Biochemist: How does a nanobody grip a site made largely of loops, where greasy side chains lie among charged groups and backbone that water can already satisfy? The target is a TfuA-like core domain-containing protein from Bradyrhizobium.

Its sequence is: MNRPDAAAPIADPVASPRMIVFAGPSITESEMRKHAVATYAAPVRRGDLADLDDYDTVVIVDGEFGQSLSVSPKEILGLLARGKTVIGASSMGALRASELDRSGMLGIGWVYDYFRRSVVRRDADVALVYSPFDMKPITVPMVDLEYWMEGASRAGLISRPDRARLLKAGRSIFFADRTPDRLMEALHRAVGASMLKTLLAFSDGVVPDVKSRDAVEAVRFGASRSARARDQG

The starting nanobody, our first reference, is: DVQLVESGGGLVQAGGSLRLSCAASGFTVGSFGMYWGRQAPGKGREWVSGIISPFGSIAYASSVKGRFTISRDNAKNTLYLQMNNLKPEDTALYYCAKGLVSGEGSYYWGQGTQVTVSS

Co-folded model of the target and the binder:
């Protein structure tokens, strides 16, 4: 496997962090460091949770998908049984938290809530293509579109039929083909130029990045839990 | 074994053009996402362009859109980057990369080819 190593922490070298964050396209190491002192690790893979004795708090944001690569619920249950705080958000972490929150995993953010209320939890809804060079997203995941349309609907900007039409247009694009340009073309065809202009004005000209928003929230939450645990130890 | 060999770099004056090639072996370029990235002196690597799915969806970084064109020749198992209207800020070591779709933990990239754009 020819994967780039995670960048070295910029963190304060005085103390070893008690929190580890598994991430990639949802939050960069530099962005994480604005909110917490923690070990930054690549998207979680099966086996990565085996040797985390040095950490009290494990934040799972991004992860590898696929039968042989994805982190299993069993591995997370193992961390919980050893008394670790395990937090999920944004992507693989949100999906796992929606499955395991009744077993003690903590779910944070909009994507976690989305999976909790969904009849069918589709891992494809968090799937995207991202750059191997800088980890930045190249395509738009369905959860960003769902978040955007929920916000627009709550603001009274789109009807239920319009929301359904917009979501269907986005979902009809295979996730690996759902570039911003392809998405804008499909939305334009679905609802026309006037409605699309209104939607873009609502979101300041961009598709919202809900996975990044959730990742920041999860990192902040994990940092406050880790600090409290250390003080009470 | 997967190998990627970049070529076609060189010194060119601003406004000029270059065509980069990436010869692949050990896999079929048409079966994977294929990417160009670059690293300018003293900076991190950044994404430039990709044919990001087996179905040929193409994307560009905003800094190069309209000037660069990515393509592939499946018969020659080669990825290309046509770079037009080059600017001094395009000076970088250019890499091609093989990748998979989302959730992939494996990337392969070559040694790179140097592009230097003089003012």
């Amino acid at each position: 496997m020819n994967r780039p190593d995670a960048a070295a922490p910029i963190a304060d070298p005085v103390a070893s962090p008690r929190m580890i964050v598994f991430a990639g396209p949802s939050i960069t190491e530099s962005e994480m460091r604005k909110h917490a002192v923690a070990t930054y690790a690549a998207p979680v893979r099966r086996g990565d949770l085996a040797d985390l004795d040095d950490y009290d708090t494990v934040v799972i944001v991004d992860g590898e998908f696929g039968q042989s690569l994805s982190v299993s619920p069993k591995e997370i249950l193992g961390l919980l049984a050893r008394g670790k705080t395990v937090i999920g958000a944004s992507s693989m972490g949100a999906l796992r938290a929606s499955e395991l929150d009744r077993s003690g995993m903590l779910g944070i953010g909009w994507v976690y809530d989305y999976f909790r209320r969904s009849v069918v939890r589709r891992d494809a809804d968090v799937a995207l293509v991202y750059s191997p060079f800088d980890m930045k997203p190249i395509t738009v995941p369905m959860v960003d579109l769902e978040y955007w349309m929920e916000g627009a609907s709550r603001a009274g900007l789109i009807s239920r039929p319009d929301r359904a039409r917009l979501l269907k247009a986005g979902r009809s694009i295979f996730f690996a083909d759902r570039t911003p340009d392809r998405l804008m073309e499909a939305l334009h065809r679905a609802v026309g130029a006037s409605m699309l202009k209104t939607l873009l004005a609502f979101s300041d000209g961009v598709v919202p990045d809900v996975k990044s928003r959730d990742a920041v929230e999860a990192v902040r939450f994990g940092a406050s839990r880790s600090a409290r645990a250390r003080d009470q130890g | 074994d997967v190998q990627l060999v970049e070529s076609g770099g060189g010194l060119v004056q601003a406004g000029g053009s270059l065509r980069l090639s990436c010869a692949a072996s050990g896999f079929t370029v048409g079966s994977f996402g294929m990417y160009w990235g670059r690293q300018a002196p003293g900076k991190g690597r950044e994404w430039v362009s990709g044919i990001i799915s087996p179905f040929g969806s193409i994307a560009y970084a905003s800094s190069v859109k309209g000037r660069f064109t990515i393509s592939r020749d499946n018969a020659k198992n080669t990825l290309y980057l046509q770079m037009n209207n080059l600017k001094p800020e395009d000076t970088a070591l250019y890499y091609c990369a093989k990748g998979l779709v989302s959730g992939e933990g494996s990337y392969y990239w070559g040694q790179g080819t140097q592009v230097t754009v003089s003012s």

Structural biologist: It has to cover nonpolar surface while giving buried polar groups new partners. Every structure and binding outcome here is a computer prediction, with nothing measured. Numbering runs sequentially along each chain, without an antibody scheme.

Biochemist: What happens with I52->Y + E104->M in the binder?

Structural biologist: The modelled interface deteriorates sharply. In the reference, I52 in CDR2 rests against target V129 and I138, and the backbone of E104 in CDR3 hydrogen-bonds to target E64. Tyrosine may be too bulky, but this design cannot be placed reliably, and neither change is isolated.

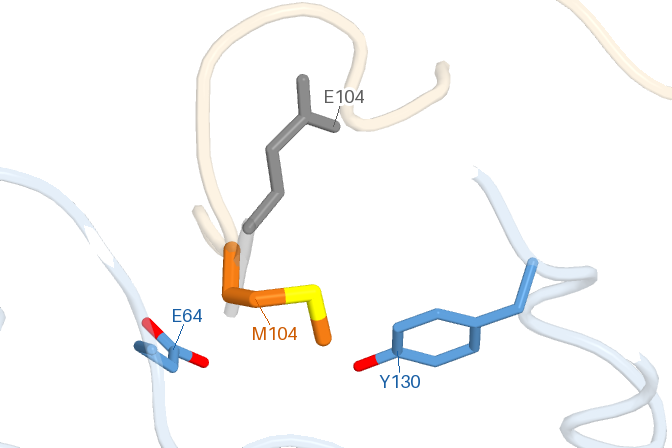
E104->M near target E64 and Y130, with the old side chain gray, the new one orange and target residues blue. The close-ups each come from a single predicted structure, whose polar contacts are dashed; the description keeps to bonds found in a majority of the models.

Biochemist: And I52->G alone?

Structural biologist: That is predicted to destabilize the complex greatly. The resulting geometry is uncertain, but glycine removes the side chain covering target V129 and I138, which suggests that this hydrophobic contact matters.

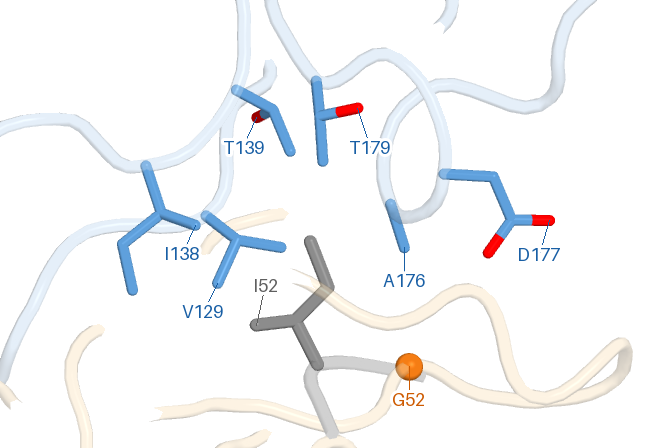
I52->G beside target V129, I138 and D177.

Biochemist: What about Y35->I + S102->G?

Structural biologist: The pair is computed to be unfavorable. Y35 in CDR1 lies against target P132 and I138, while S102 in CDR3 meets target F175 and hydrogen-bonds to the L128 backbone. Losing the serine hydroxyl could matter, though there is no dependable arrangement to inspect.

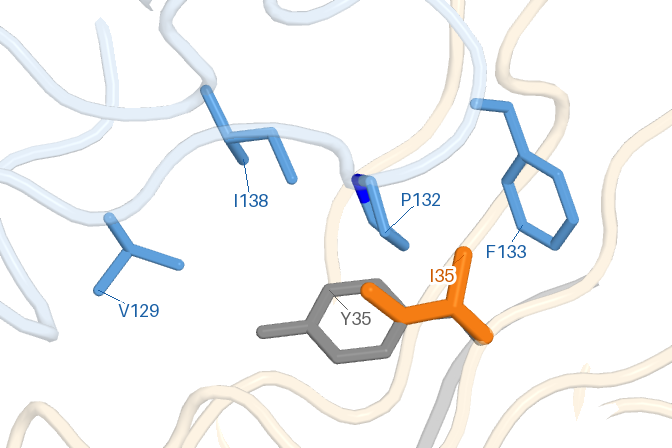
Y35->I near target P132, F133 and I138.

Biochemist: How does S57->T + G103->Y fare?

Structural biologist: The modelled interface improves greatly, and this becomes the reference. T57 in CDR2 keeps serine's hydrogen bond to target D177 and adds one to R182. In CDR3, G103 only skims the surface, whereas Y103 settles against target F175. Both the polar link and the aromatic contact plausibly help, but their shares are unknown.

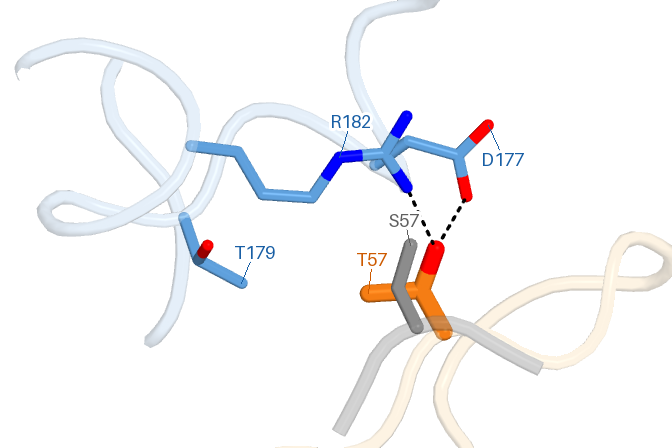
S57->T with target D177, T179 and R182.

Biochemist: On that background, what does E104->L do?

Structural biologist: Predicted stability is essentially unchanged, so the reference stays. Glutamate only brushes target E64 and F65, and leucine finds no lasting partner, so this side chain seems to contribute little.

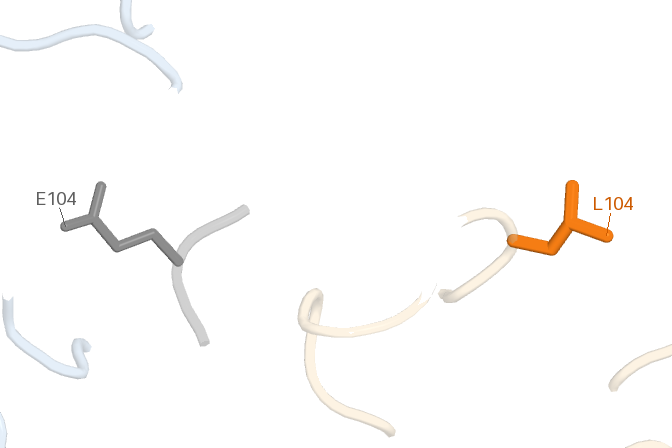
E104->L, with the old binder overlaid on the new pose and no target residue close enough to draw.

Biochemist: And V101->S + Y107->S, both in CDR3?

Structural biologist: Together they are computed to be about neutral, and are not kept. S107 gives up tyrosine's hydrogen bond to the target Y130 backbone and most of its contact with P132. However, S101 meets target V129 where valine has no stable contact, and binder Y103 reaches target A127. Gains and losses may cancel.

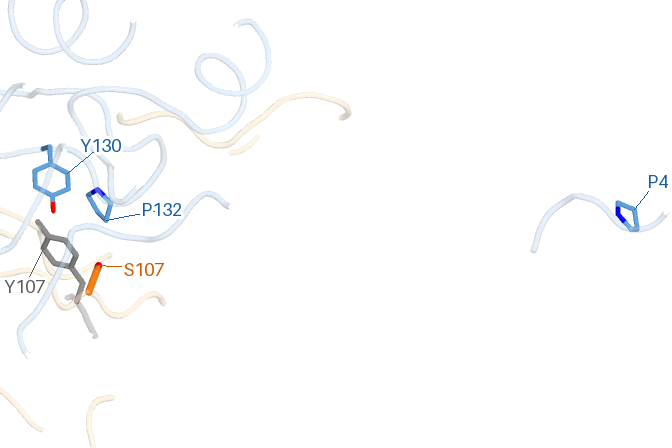
Y107->S near target P4, Y130 and P132.

Biochemist: What comes of S53->G + T57->I in CDR2?

Structural biologist: They are predicted to destabilize the complex severely. S53 sits against target A176, and both original hydroxyls hydrogen-bond to target D177. Glycine hardly reaches either residue, while isoleucine touches target D177 and R182 without hydrogen bonding. Covering those charges without polar partners is probably costly.

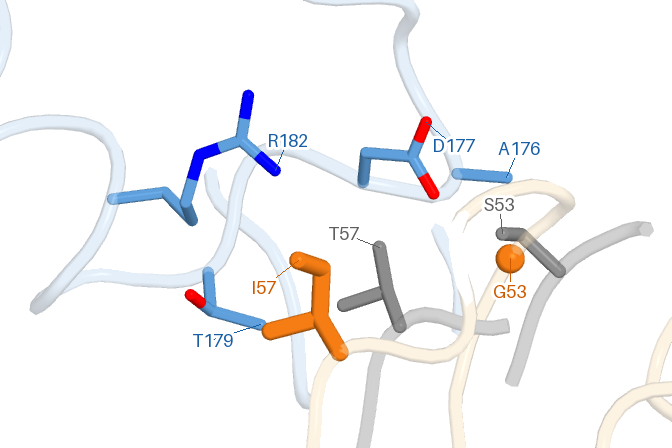
S53->G + T57->I with target A176, D177 and R182.

Biochemist: What about Y35->E + Y107->S?

Structural biologist: This design is computed to be favorable and becomes the reference. Both new residues make only glancing contact, giving up the tyrosines' hold around target P132. Meanwhile, binder L100 gains contact with that proline and a backbone-to-backbone hydrogen bond with target Y130, and binder S102 meets target A127. Removing the rings may let CDR3 settle closer.

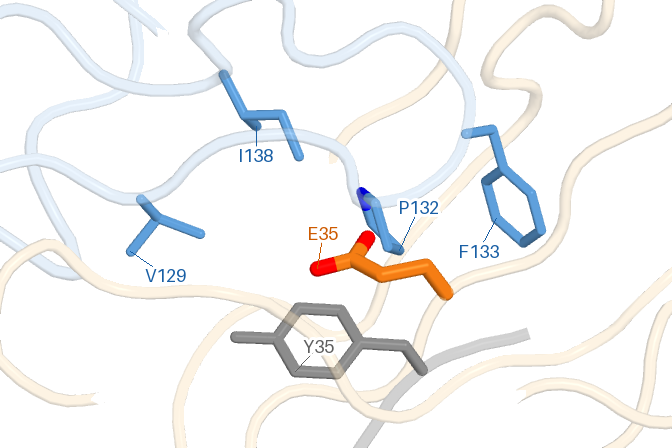
Y35->E near target V129, P132, F133 and I138.

Biochemist: How does A97->F + E104->R compare?

Structural biologist: The modelled interface deteriorates badly. At the base of CDR3, F97 touches target P132 and F133 just as alanine does, and position 104 stays peripheral. Yet binder L100 loses its backbone bond to target Y130, and framework W109 leaves target P132. The larger ring may wedge the surfaces apart, though arginine could share the blame.

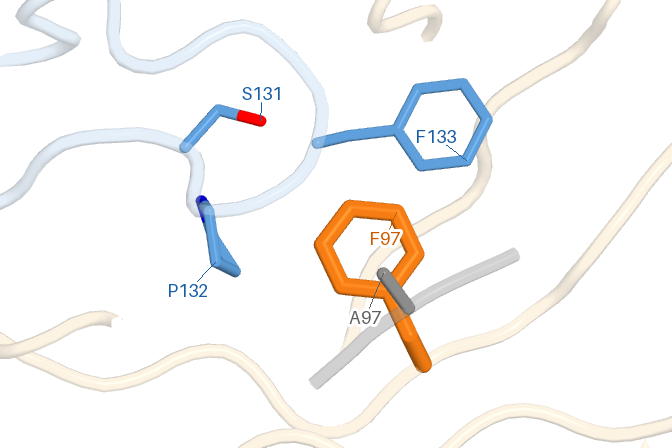
A97->F beside target S131, P132 and F133.

Biochemist: And L100->G + Y103->S?

Structural biologist: That is computed to be unfavorable. G100 only grazes target Y130, losing leucine's packing and backbone bond, and S103 lacks tyrosine's contacts with target F65, A127 and F175. Between them, binder S102 loses its hydrogen bonds to target L128, so the larger flanking residues may brace this stretch.

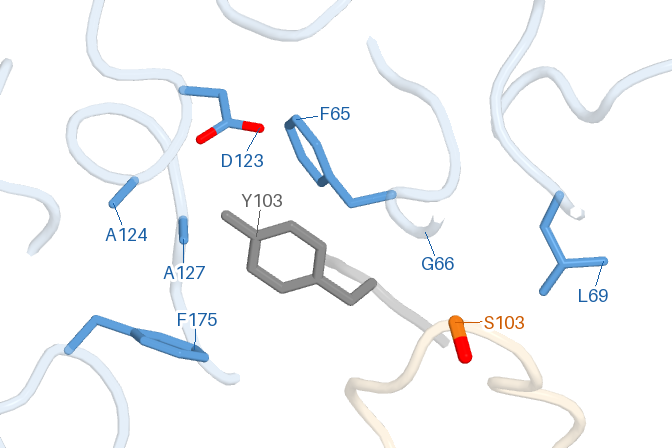
Y103->S with target F65, A127 and F175.

Biochemist: What does S53->R do by itself?

Structural biologist: It is predicted to destabilize the complex strongly. No trustworthy placement emerges, but arginine probably cannot fit where serine nestles against target A176 and bonds to D177, even though its charge complements the aspartate.

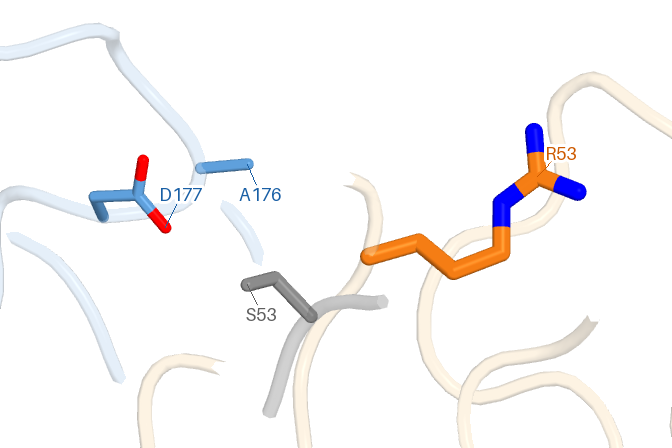
S53->R beside target A176 and D177.

Biochemist: What about S53->G + S102->V?

Structural biologist: The combination is computed to be highly unfavorable. G53 loses the hydrogen bond to target D177, and V102 keeps none of serine's contacts with target F65, A127 and L128. Backbone bonds from binder L100 and G105 also disappear. New contacts from binder P54 and F55 apparently cannot offset the disruption of both loops.

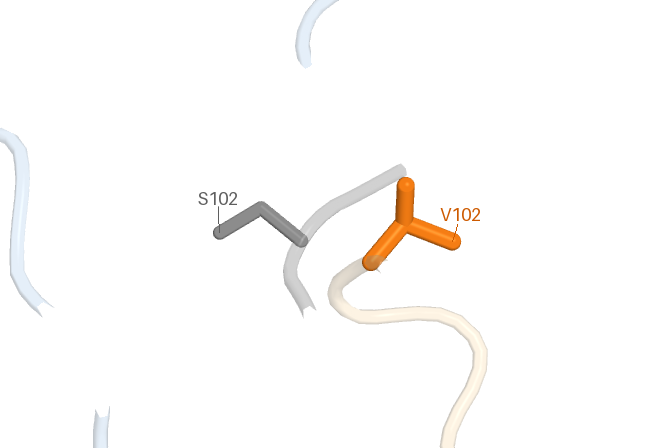
S102->V, with the old binder superimposed on the new pose and no target residue near enough to show.

Biochemist: How about L100->N + Y103->S?

Structural biologist: The modelled interface deteriorates. Neither replacement holds on to the target, and binder S102 again lets go of target A127 and L128. Smaller polar groups seem poor substitutes for leucine and tyrosine on this largely nonpolar surface, although their separate effects remain unresolved.

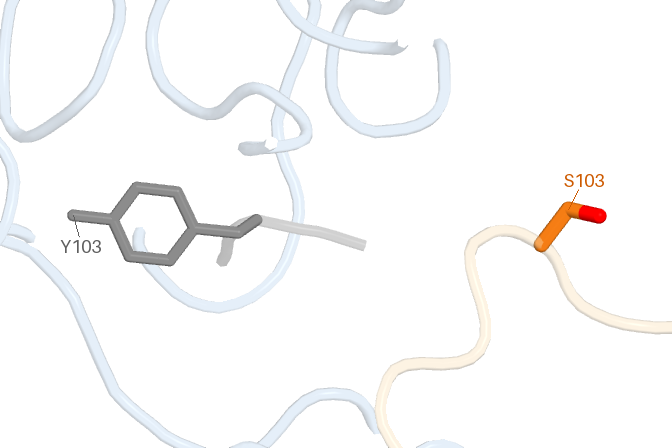
Y103->S, with the old binder laid over the new pose and no target residue within drawing range.

Biochemist: And T57->E + Y103->Q?

Structural biologist: These are predicted to destabilize the complex greatly. Glutamate would put negative charge beside target D177, threonine's partner, and glutamine would remove the ring lying against target F65 and F175. Either could hurt, but the binder's position is too uncertain to say.

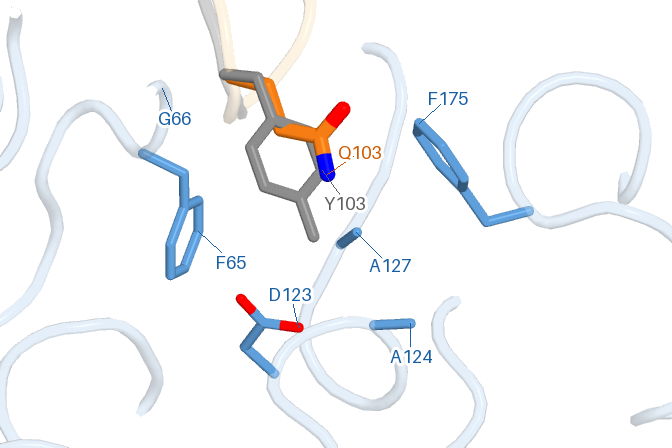
Y103->Q near target F65, D123, A127 and F175.

Biochemist: What follows from A59->I + L100->W?

Structural biologist: The modelled interface deteriorates steeply. I59 in CDR2 presses on target T179, which alanine scarcely reaches, but W100 loses leucine's hold on target Y130 and P132. The salt bridge from framework K65 to target D181 also goes. The added bulk may shift the whole binder.

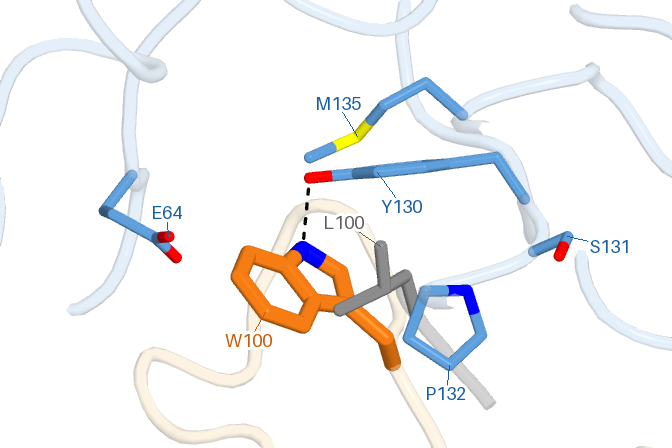
L100->W with target Y130, S131 and P132.

Biochemist: What about T57->H alone?

Structural biologist: It is computed to be very unfavorable. Histidine lies against target D177 and T179 but lacks threonine's hydrogen bonds to D177 and R182, and binder G105 loses its backbone bond to target E64. Polarity alone seems insufficient here, and a short hydroxyl side chain probably supplies the geometry needed.

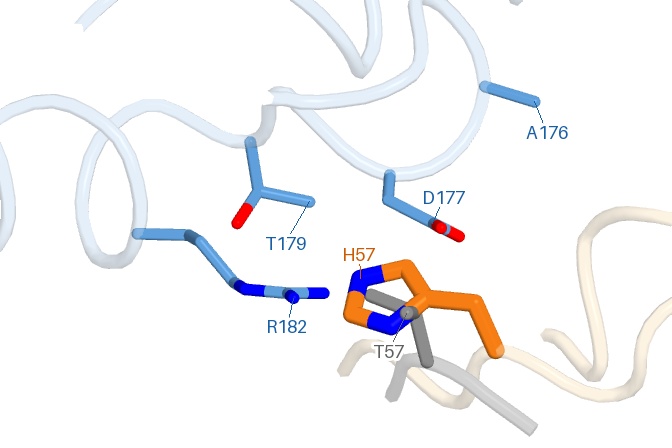
T57->H beside target D177, T179 and R182.

Biochemist: And V101->S alone?

Structural biologist: That is predicted to stabilize the complex, and it is kept. Valine and serine both touch target V129 and F175, so the contacts do not explain the gain. The same change is neutral when paired with Y107->S in the earlier reference, so its effect may depend on context.

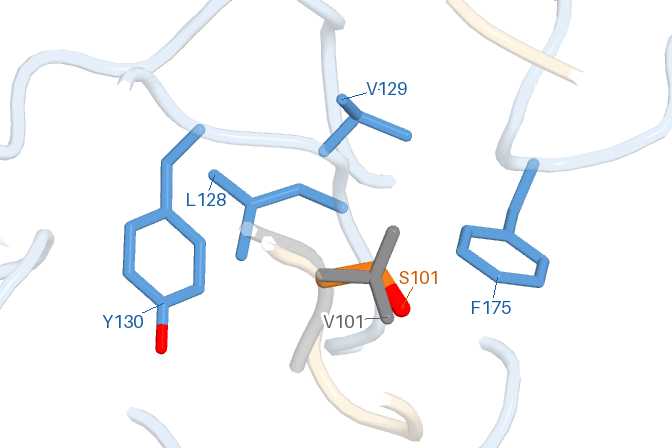
V101->S near target L128, V129, Y130 and F175.

Biochemist: Which design ranks highest overall?

Structural biologist: The one carrying Y35->E + S57->T + V101->S + G103->Y + Y107->S. Its modelled interface improves greatly over the start and is predicted with confidence.

Its sequence is: DVQLVESGGGLVQAGGSLRLSCAASGFTVGSFGMEWGRQAPGKGREWVSGIISPFGTIAYASSVKGRFTISRDNAKNTLYLQMNNLKPEDTALYYCAKGLSSYEGSSYWGQGTQVTVSS

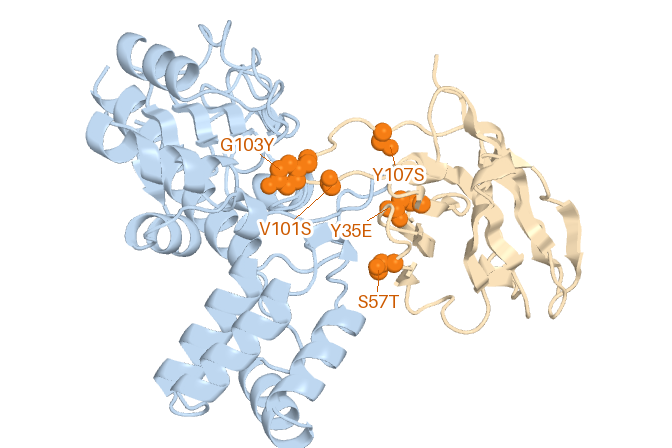
The whole final complex, with the target pale blue, the binder pale orange and side chains that differ from the start as orange spheres.

Biochemist: So what does this target want from a binder?

Structural biologist: In CDR2, the predictions favor a branched hydrophobe at 52 against target I138, and small hydroxyl side chains at 53 and 57 for target D177, with threonine at 57 also reaching R182. In CDR3, they favor leucine at 100 and serine at 102, pairing with the backbone of target Y130 and L128 respectively, plus serine at 101. Tyrosine at 103 covers target F65 and F175 and hydrogen-bonds to D123 in the final model. Glutamate at 35 and serine at 107 are favored as a pair, while binder W47, Y95, A97 and W109 surround target F133.

The predictions argue against removing the side chain at 52, or replacing the hydroxyls at 53 and 57 with larger groups. On the evidence of paired changes only, they also discourage extra bulk at 97 or 100, shrinking 100 and 103, and giving up serine at 102.